The binder covers a patch of a DUF3106 domain-containing protein where small and nonpolar helical residues lie beside arginines and a loop near the start of the chain. The starting design is a helical minibinder of 91 residues that meets this surface mainly through its third and fourth helices.

Target sequence: MPTERRPLDSVLSTQVGKSEDEAVAWWKLRMEQIANIPSPTARAGALVPEWRELATLPEASRVALTRARILAVEQLTAEQRDRVFEARAIGAKQVPQAAADESTFIRDKVAPTLPAPLQQRVRDMVDRT

Starting binder: MDLFDELFEKAKNLDTKEDFEEFLELFKEAAEEIKNMENKIERILYLYSLYFAELIVEELVERNPDDEELREVFEEVEEMLEELEEFLRRQ

Predicted complex (target, then binder):
């Protein structure tokens, strides 16, 4: 089987090594941009490949960036957050293995790093499917 | 409906040889369009759309390991992405 291929124009590689505040600010703008895409399927297309890109990073970088994304999503409006979660749900239906891998990583590696109330909400969300 | 929306819709229901042929043609057309984009932000967005389509096909192959035609579709997608990535790297 050929070696796993990686995205050429990695958006996430530009955020490796940045402070948490910088990563959260960047993620918030990106999540707002995704939430503004009118088509739910197009939103999933913008969101889901980031899961594979995150998986190509060293674990510490993957944890830091995923944590920052979770914190950024908490800063969205309820409407924007619903649109991001809808896109995630579409991704989970279309690419269930990629979604399962991302959920497992979040549950096992990222959630323990979060503040306790957020940790439980994140675990409840990823355990639902 | 734009080219990438058509690509996603076709990827959802890859069943017949006609579906495979139409999907590959849409994928190739999308890859060619990306080659002509000058705006880096726009190019990244559309490249991610192709990676999403790739992931959909990859998982479909994994769920249907005995379907040789579907595996051939995935191999062609991988080849087109590799060529696109090499082209963009030379930019």
């Amino acid at each position: 089987m050929p070696t796993e291929r990686r995205p050429l124009d990695s958006v996430l590689s530009t955020q490796v090594g940045k402070s948490e505040d910088e990563a959260v600010a960047w993620w918030k703008l990106r999540m707002e941009q995704i939430a503004n895409i009118p088509s739910p399927t197009a939103r999933a297309g913008a969101l889901v490949p980031e899961w594979r890109e995150l998986a190509t990073l060293p674990e510490a970088s993957r944890v830091a960036l995923t944590r920052a994304r979770i914190l950024a999503v908490e800063q969205l409006t309820a409407e924007q957050r619903d649109r991001v979660f809808e896109a995630r749900a579409i991704g989970a239906k279309q690419v269930p293995q990629a979604a399962a891998d991302e959920s497992t990583f979040i549950r096992d590696k990222v959630a323990p790093t979060l503040p306790a109330p957020l940790q439980q909400r994140v675990r409840d969300m990823v355990d639902r499917t | 409906m734009d080219l990438f929306d058509e690509l996603f819709e076709k990827a959802k229901n890859l069943d017949t040889k006609e579906d495979f042929e139409e999907f590959l043609e849409l994928f190739k057309e999308a890859a060619e369009e990306i080659k002509n984009m000058e705006n880096k932000i726009e190019r990244i967005l559309y490249l991610y759309s192709l990676y999403f389509a790739e992931l959909i096909v990859e998982e479909l192959v994994e769920r249907n390991p005995d379907d040789e035609e579907l595996r051939e579709v995935f191999e062609e997608v991988e080849e087109m992405l590799e060529e696109l990535e090499e082209f963009l790297r030379r930019q």

All structures, and all verdicts on whether binding rises, falls or holds, are computed rather than measured. Each trial makes its replacements in the running best, the top-scoring binder so far.

## Trial 1: positions 2 and 49

The replacements are Asp2 to Glu and Ser49 to Phe. Asp2, in helix 1, has no lasting contact with the target, while Ser49, in helix 3, grazes target Gly45.

The variant scores above the starting design and becomes the running best. Glu2 stays free of the target, but Phe49 lies against target Ala42, Gly45 and Ala46. Such small residues leave room for a ring, so added nonpolar packing is the likely reason, although neither replacement is tested alone.

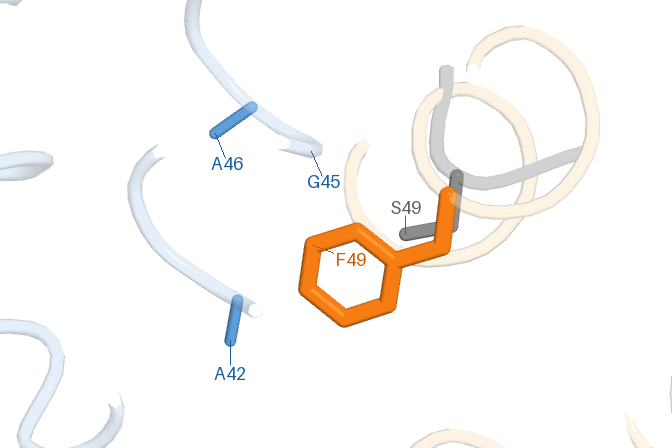
Ser49 to Phe beside target Ala42, Gly45 and Ala46, with the old side chain gray, the new one orange and target residues blue. In every panel, a dashed line is a polar contact in that particular model; the text counts only contacts that most of the models share.

## Trial 2: positions 72 and 91

Glu72 to Arg in helix 4 accompanies Gln91 to Asn at the binder's end. Neither original residue keeps hold of the target.

This design scores above the running best, and both replacements are carried forward. The new side chains also lack stable target contacts, so the interface offers no explanation.

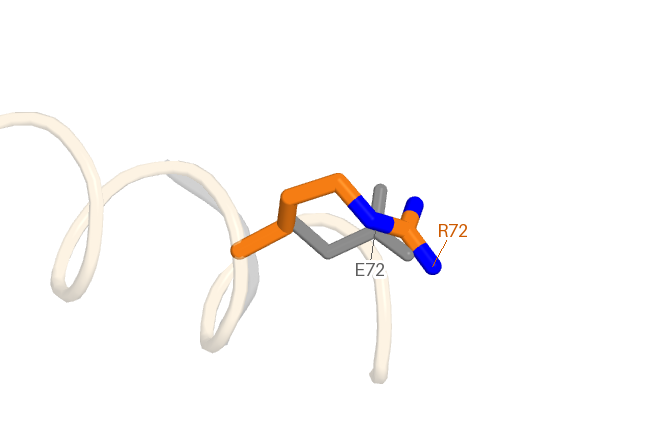
Glu72 to Arg, with no target residue near enough to draw.

## Trial 3: positions 6 and 58

This trial pairs Glu6 to Ala with Glu58 to Gln. Glu6 is off the interface, and Glu58 only brushes target Arg52.

Scoring above the running best, the variant takes its place. Ala6 remains off the interface and Gln58 brushes the same arginine, which leaves the gain unexplained.

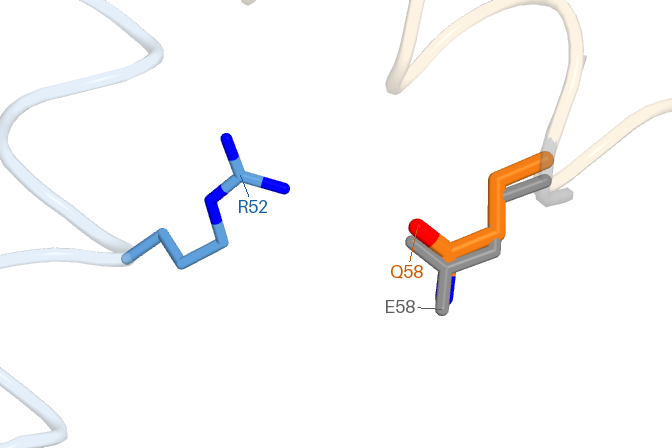
Glu58 to Gln beside target Arg52.

## Trial 4: positions 54 and 63

Helix 3 receives Glu54 to Ser and Arg63 to Met. Glu54 forms salt bridges with target Arg5 and Arg52, while Arg63 just reaches target Pro96.

The result scores far below the running best and is set aside. Neither new residue holds a target contact. Serine is short and uncharged, so the lost salt bridges are the probable cost, despite a new hydrogen bond from binder Gln58 to target Arg52.

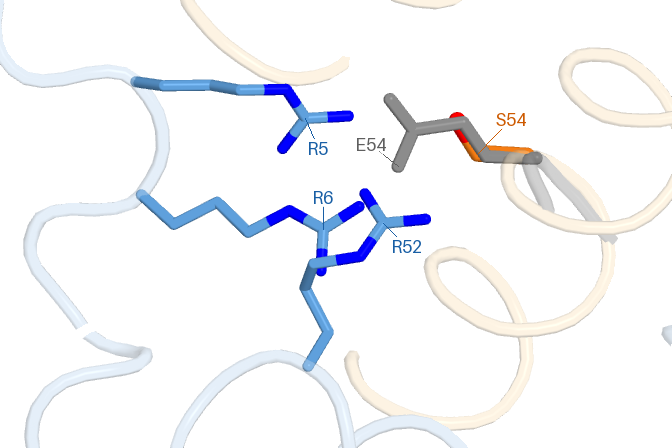
Glu54 to Ser with target Arg5, Arg6 and Arg52.

## Trial 5: positions 48 and 55

Next come Tyr48 to Ser and Leu55 to Met, both in helix 3. Tyr48 rests on target Pro49 and Glu50 and hydrogen-bonds to target Glu53. Leu55 leans on target Arg52.

The pair scores above the running best, and both are kept. Ser48 hydrogen-bonds to the backbone of target Gly45, Met55 spreads across target Val48, Pro49 and Arg52, and binder Phe52 gains contact with target Pro49. A small polar residue may let the helix settle while flexible methionine fills the space nearby, but their contributions cannot be separated.

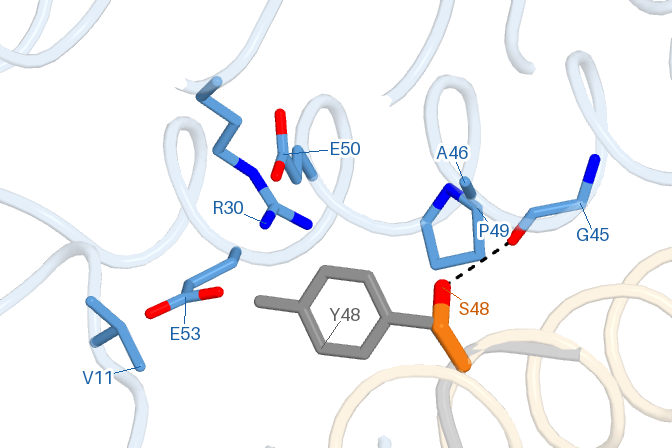
Tyr48 to Ser among target residues including Gly45, Pro49, Glu50 and Glu53.

## Trial 6: positions 5 and 54

Asp5 to Glu is combined with Glu54 to Arg. Asp5 lightly touches target Ser39, and Glu54 pairs with target Arg5 and Arg52.

This variant scores far below the running best. Glu5 gains a hydrogen bond to target Ser39, but Arg54 finds no stable partner. Reversing the charge removes the salt bridges and probably adds repulsion from the target's arginines.

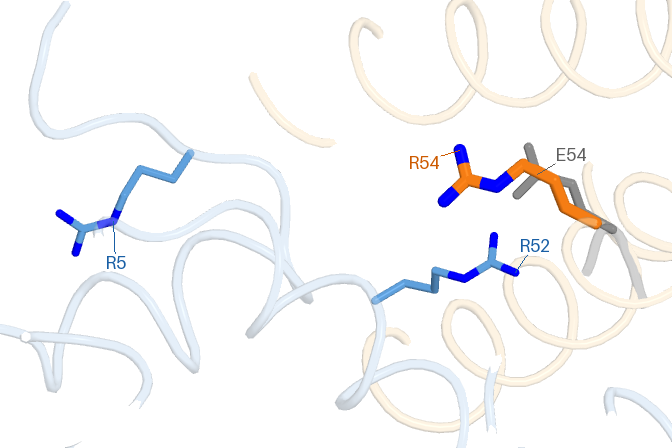
Glu54 to Arg with target Arg5 and Arg52.

## Trial 7: positions 59 and 74

The binder takes Glu59 to Leu and Phe74 to Tyr. Glu59, in helix 3, lies along target Val95, Pro96 and Gln97 and hydrogen-bonds to the backbone of target Gln97 and Ala98. Phe74, in helix 4, is outside the interface.

The design scores below the running best. Tyr74 stays outside, Leu59 merely skims target Gln94, Val95 and Pro96, and binder Phe52 and Ile56 lose their packing against target Val95. Leucine's side chain cannot accept hydrogen bonds, which may loosen this whole edge.

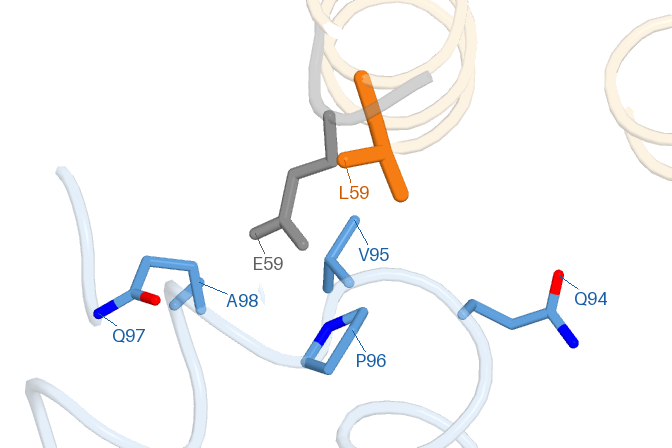
Glu59 to Leu beside target Gln94 through Ala98.

## Trial 8: positions 74 and 82

Helix 4 receives Phe74 to Leu and Glu82 to Lys. Phe74 has no regular target partner, and Glu82 grazes target Arg5.

The variant scores about level with the running best and is not adopted. Leu74 makes no lasting contact, while Lys82 lies against target Arg5. Extra packing may offset the meeting of like charges, or these positions may simply matter little.

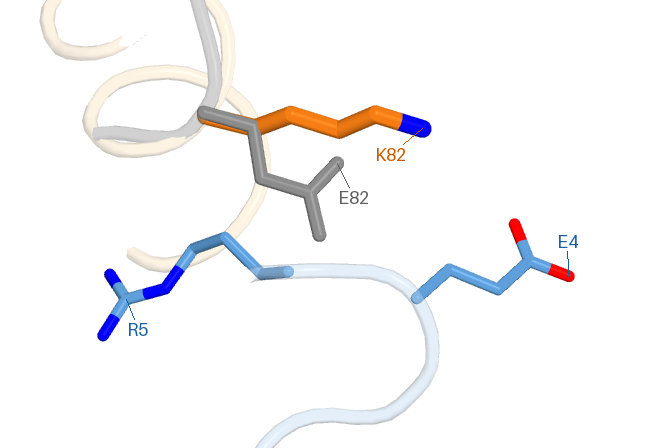
Glu82 to Lys near target Glu4 and Arg5.

## Trial 9: positions 54 and 71

Here the replacements are Glu54 to Leu and Arg71 to Val. Glu54 bridges target Arg5 and Arg52, whereas Arg71 in helix 4 does not engage the target.

Together they score far below the running best. Val71 is likewise unengaged, and Leu54 only brushes the arginines. Leucine roughly matches glutamate in size, which suggests that bulk cannot stand in for charge here.

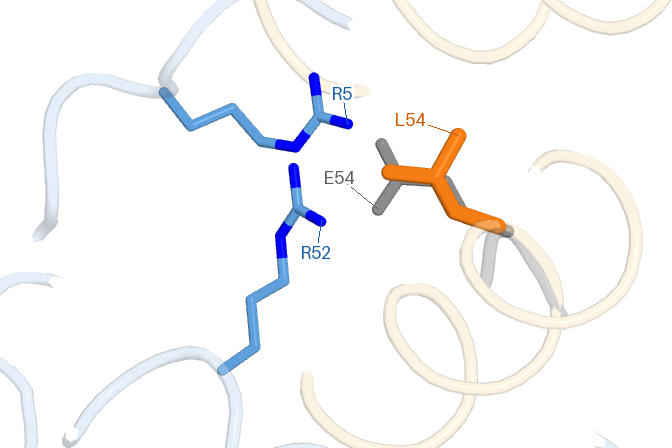
Glu54 to Leu with target Arg5 and Arg52.

## Trial 10: positions 1 and 56

Met1 to Arg comes with Ile56 to Ala. Met1 has a glancing contact with target Ala42, and Ile56 in helix 3 presses against target Gln94 and Val95.

The outcome is a score far below the running best. Arg1 has no stable contact, and Ala56 scarcely reaches the isoleucine's former partners. Binder Phe49 also shifts its packing from target Ala46 to Thr41. Trimming the isoleucine plausibly leaves a gap that disturbs how the helix sits.

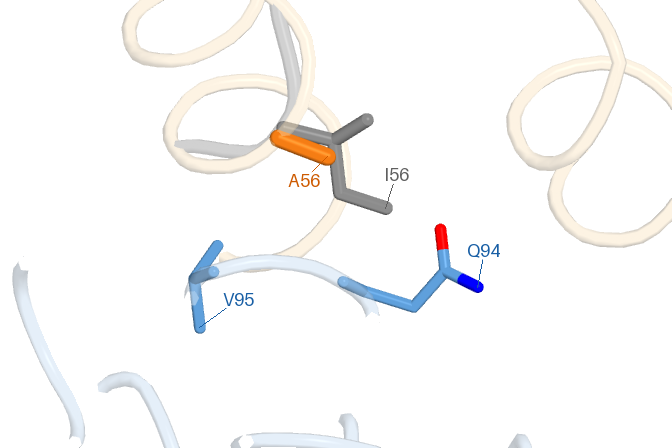
Ile56 to Ala beside target Gln94 and Val95.

## Trial 11: positions 47 and 49

This trial joins Leu47 to Met with Phe49 to Tyr. Leu47 meets target Leu8, and Phe49 covers target Ala42, Gly45 and Ala46.

The design scores roughly even with the running best, which stays. Met47 loses touch with target Leu8, Tyr49 covers the same patch as before, and binder Arg89 gains a hydrogen bond to the backbone of target Arg6. Either ring seems to suit position 49, and the lost leucine contact may be minor or compensated.

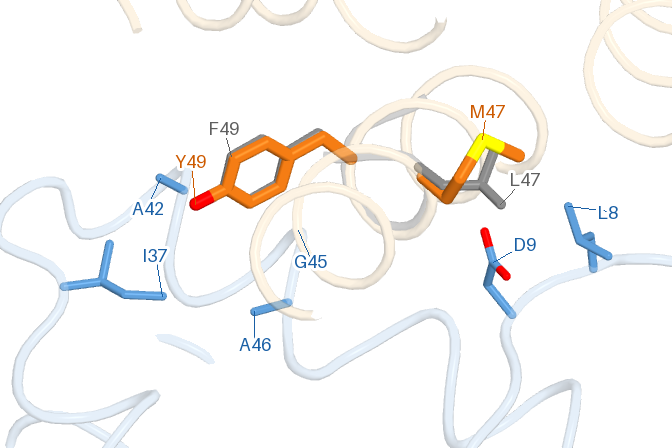
Phe49 to Tyr and Leu47 to Met, with target residues including Leu8, Ala42, Gly45 and Ala46.

## Trial 12: positions 54 and 55

The neighbouring replacements are Glu54 to Ile and Met55 to Phe. Glu54 pairs with target Arg5 and Arg52, while Met55 fits against target Val48, Pro49 and Arg52.

The variant scores far below the running best. It cannot be placed reliably on the target, so its contacts are unknown. Lost charge fits the earlier results at position 54, though a rigid ring at 55 could also crowd the interface.

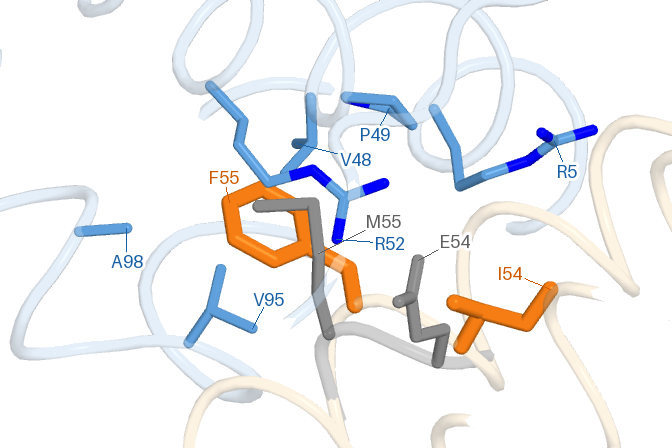
Met55 to Phe and Glu54 to Ile, with target residues including Arg5, Val48, Pro49 and Arg52.

## Trial 13: positions 5 and 52

Asp5 to Asn is tried alongside Phe52 to Ile. Asp5 skims target Ser39. Phe52 nestles among target Ala44, Gly45, Val48, Pro49, Gln94 and Val95.

This combination scores far below the running best, and its modelled placement is too uncertain to interpret. A reasonable inference is that the smaller, branched isoleucine cannot span the central patch as the flat ring does.

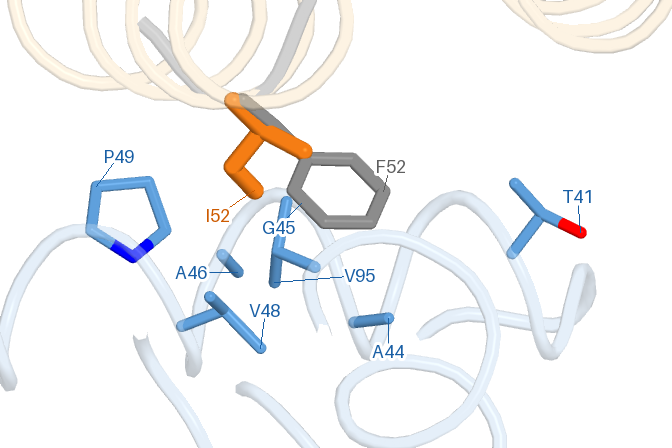
Phe52 to Ile, laid onto the earlier design's pose, with target residues including Ala44, Gly45, Val48, Pro49 and Val95.

## Trial 14: positions 54 and 59

The replacements are Glu54 to Ala and Glu59 to Gln. Glu54 engages target Arg5 and Arg52, and Glu59 hydrogen-bonds to the backbone of target Gln97 and Ala98.

The resulting binder scores far below the running best. Ala54 holds no target contact, and Gln59 rests on target Val95 and Pro96 without the backbone bonds. Both losses may contribute, and even the similarly shaped glutamine does not reproduce glutamate's bonding in this variant.

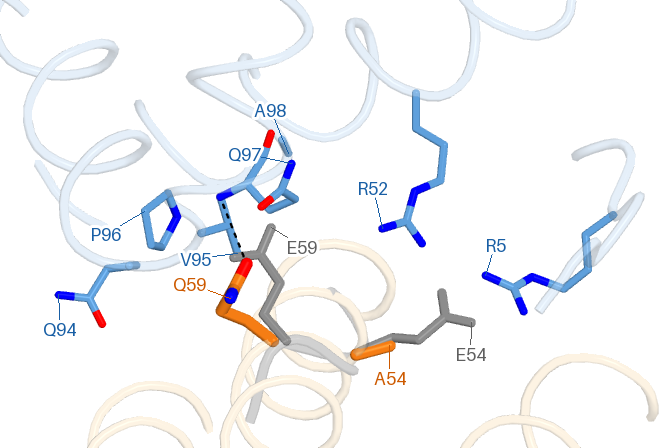
Glu59 to Gln and Glu54 to Ala, with target Arg5, Arg52 and Gln94 through Ala98.

## Trial 15: positions 59 and 85

Glu59 to Ile is paired with Glu85 to Ala. Glu59 holds the target stretch from Val95 to Ala98. Glu85, in helix 4, forms a salt bridge with target Arg5 and touches target Leu8.

The design scores far below the running best, with no dependable arrangement of the complex. Removing polar anchors at separate edges is a likely cause, though the share of each is unknown.

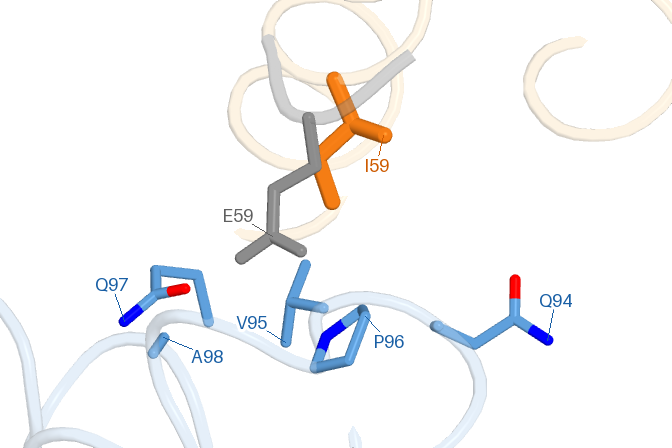
Glu59 to Ile with target Gln94 through Ala98.

## Trial 16: positions 59 and 74

Glu59 to Met accompanies Phe74 to Tyr. Glu59 lies against target Val95 through Gln97 and bonds to the nearby backbone, while Phe74 is off the interface.

The variant scores below the running best. Met59 only grazes target Gln94, Tyr74 remains unengaged, and binder Phe52 and Ile56 lose their packing against target Val95. As in trial 7, missing backbone hydrogen bonds are the likely reason, but both trials include Tyr74, so its effect cannot be excluded.

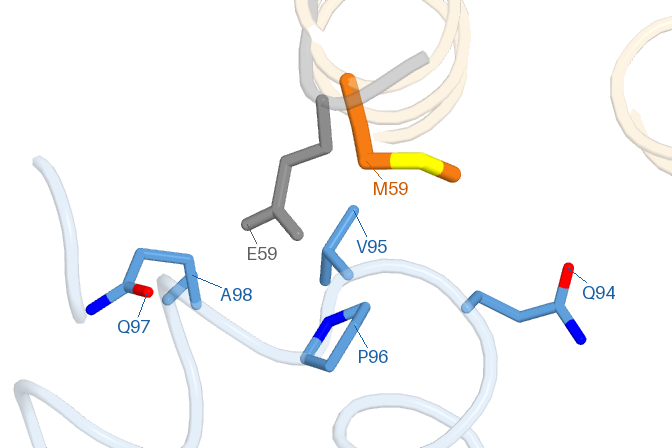
Glu59 to Met beside target Gln94 through Ala98.

## What the target wants

The overall best is the design from trial 5, which scores far above the start and has a confidently predicted interface. It carries Asp2 to Glu, Glu6 to Ala, Tyr48 to Ser, Ser49 to Phe, Leu55 to Met, Glu58 to Gln, Glu72 to Arg and Gln91 to Asn.

Final binder: MELFDALFEKAKNLDTKEDFEEFLELFKEAAEEIKNMENKIERILYLSFLYFAEMIVQELVERNPDDEELRRVFEEVEEMLEELEEFLRRN

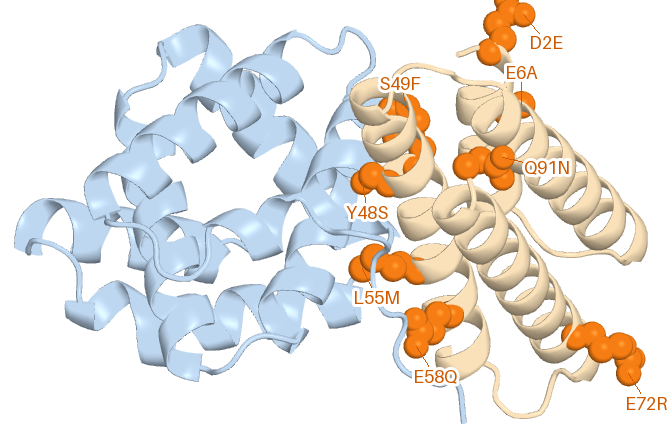
The final complex, with the target pale blue, the binder pale orange and side chains that differ from the start as orange spheres.

The predictions favor a nonpolar centre on binder helix 3: an aromatic ring at 49 over the target's alanines and glycine, phenylalanine at 52, and a substantial aliphatic side chain such as isoleucine at 56. They also favor small, polar Ser48 together with flexible Met55.

Around this centre they favor glutamates, with binder Glu54 pairing with target Arg5 and Arg52, and binder Glu59 accepting hydrogen bonds from the target backbone. Binder Glu78 and Glu85 also pair with target Arg5, though their importance is less clear.

Because the replacements come in pairs, these preferences are inferences, best supported at position 54. For predicted binding, the changes to avoid are removing or reversing that negative charge, making position 59 nonpolar, and shrinking the side chains at 52 or 56.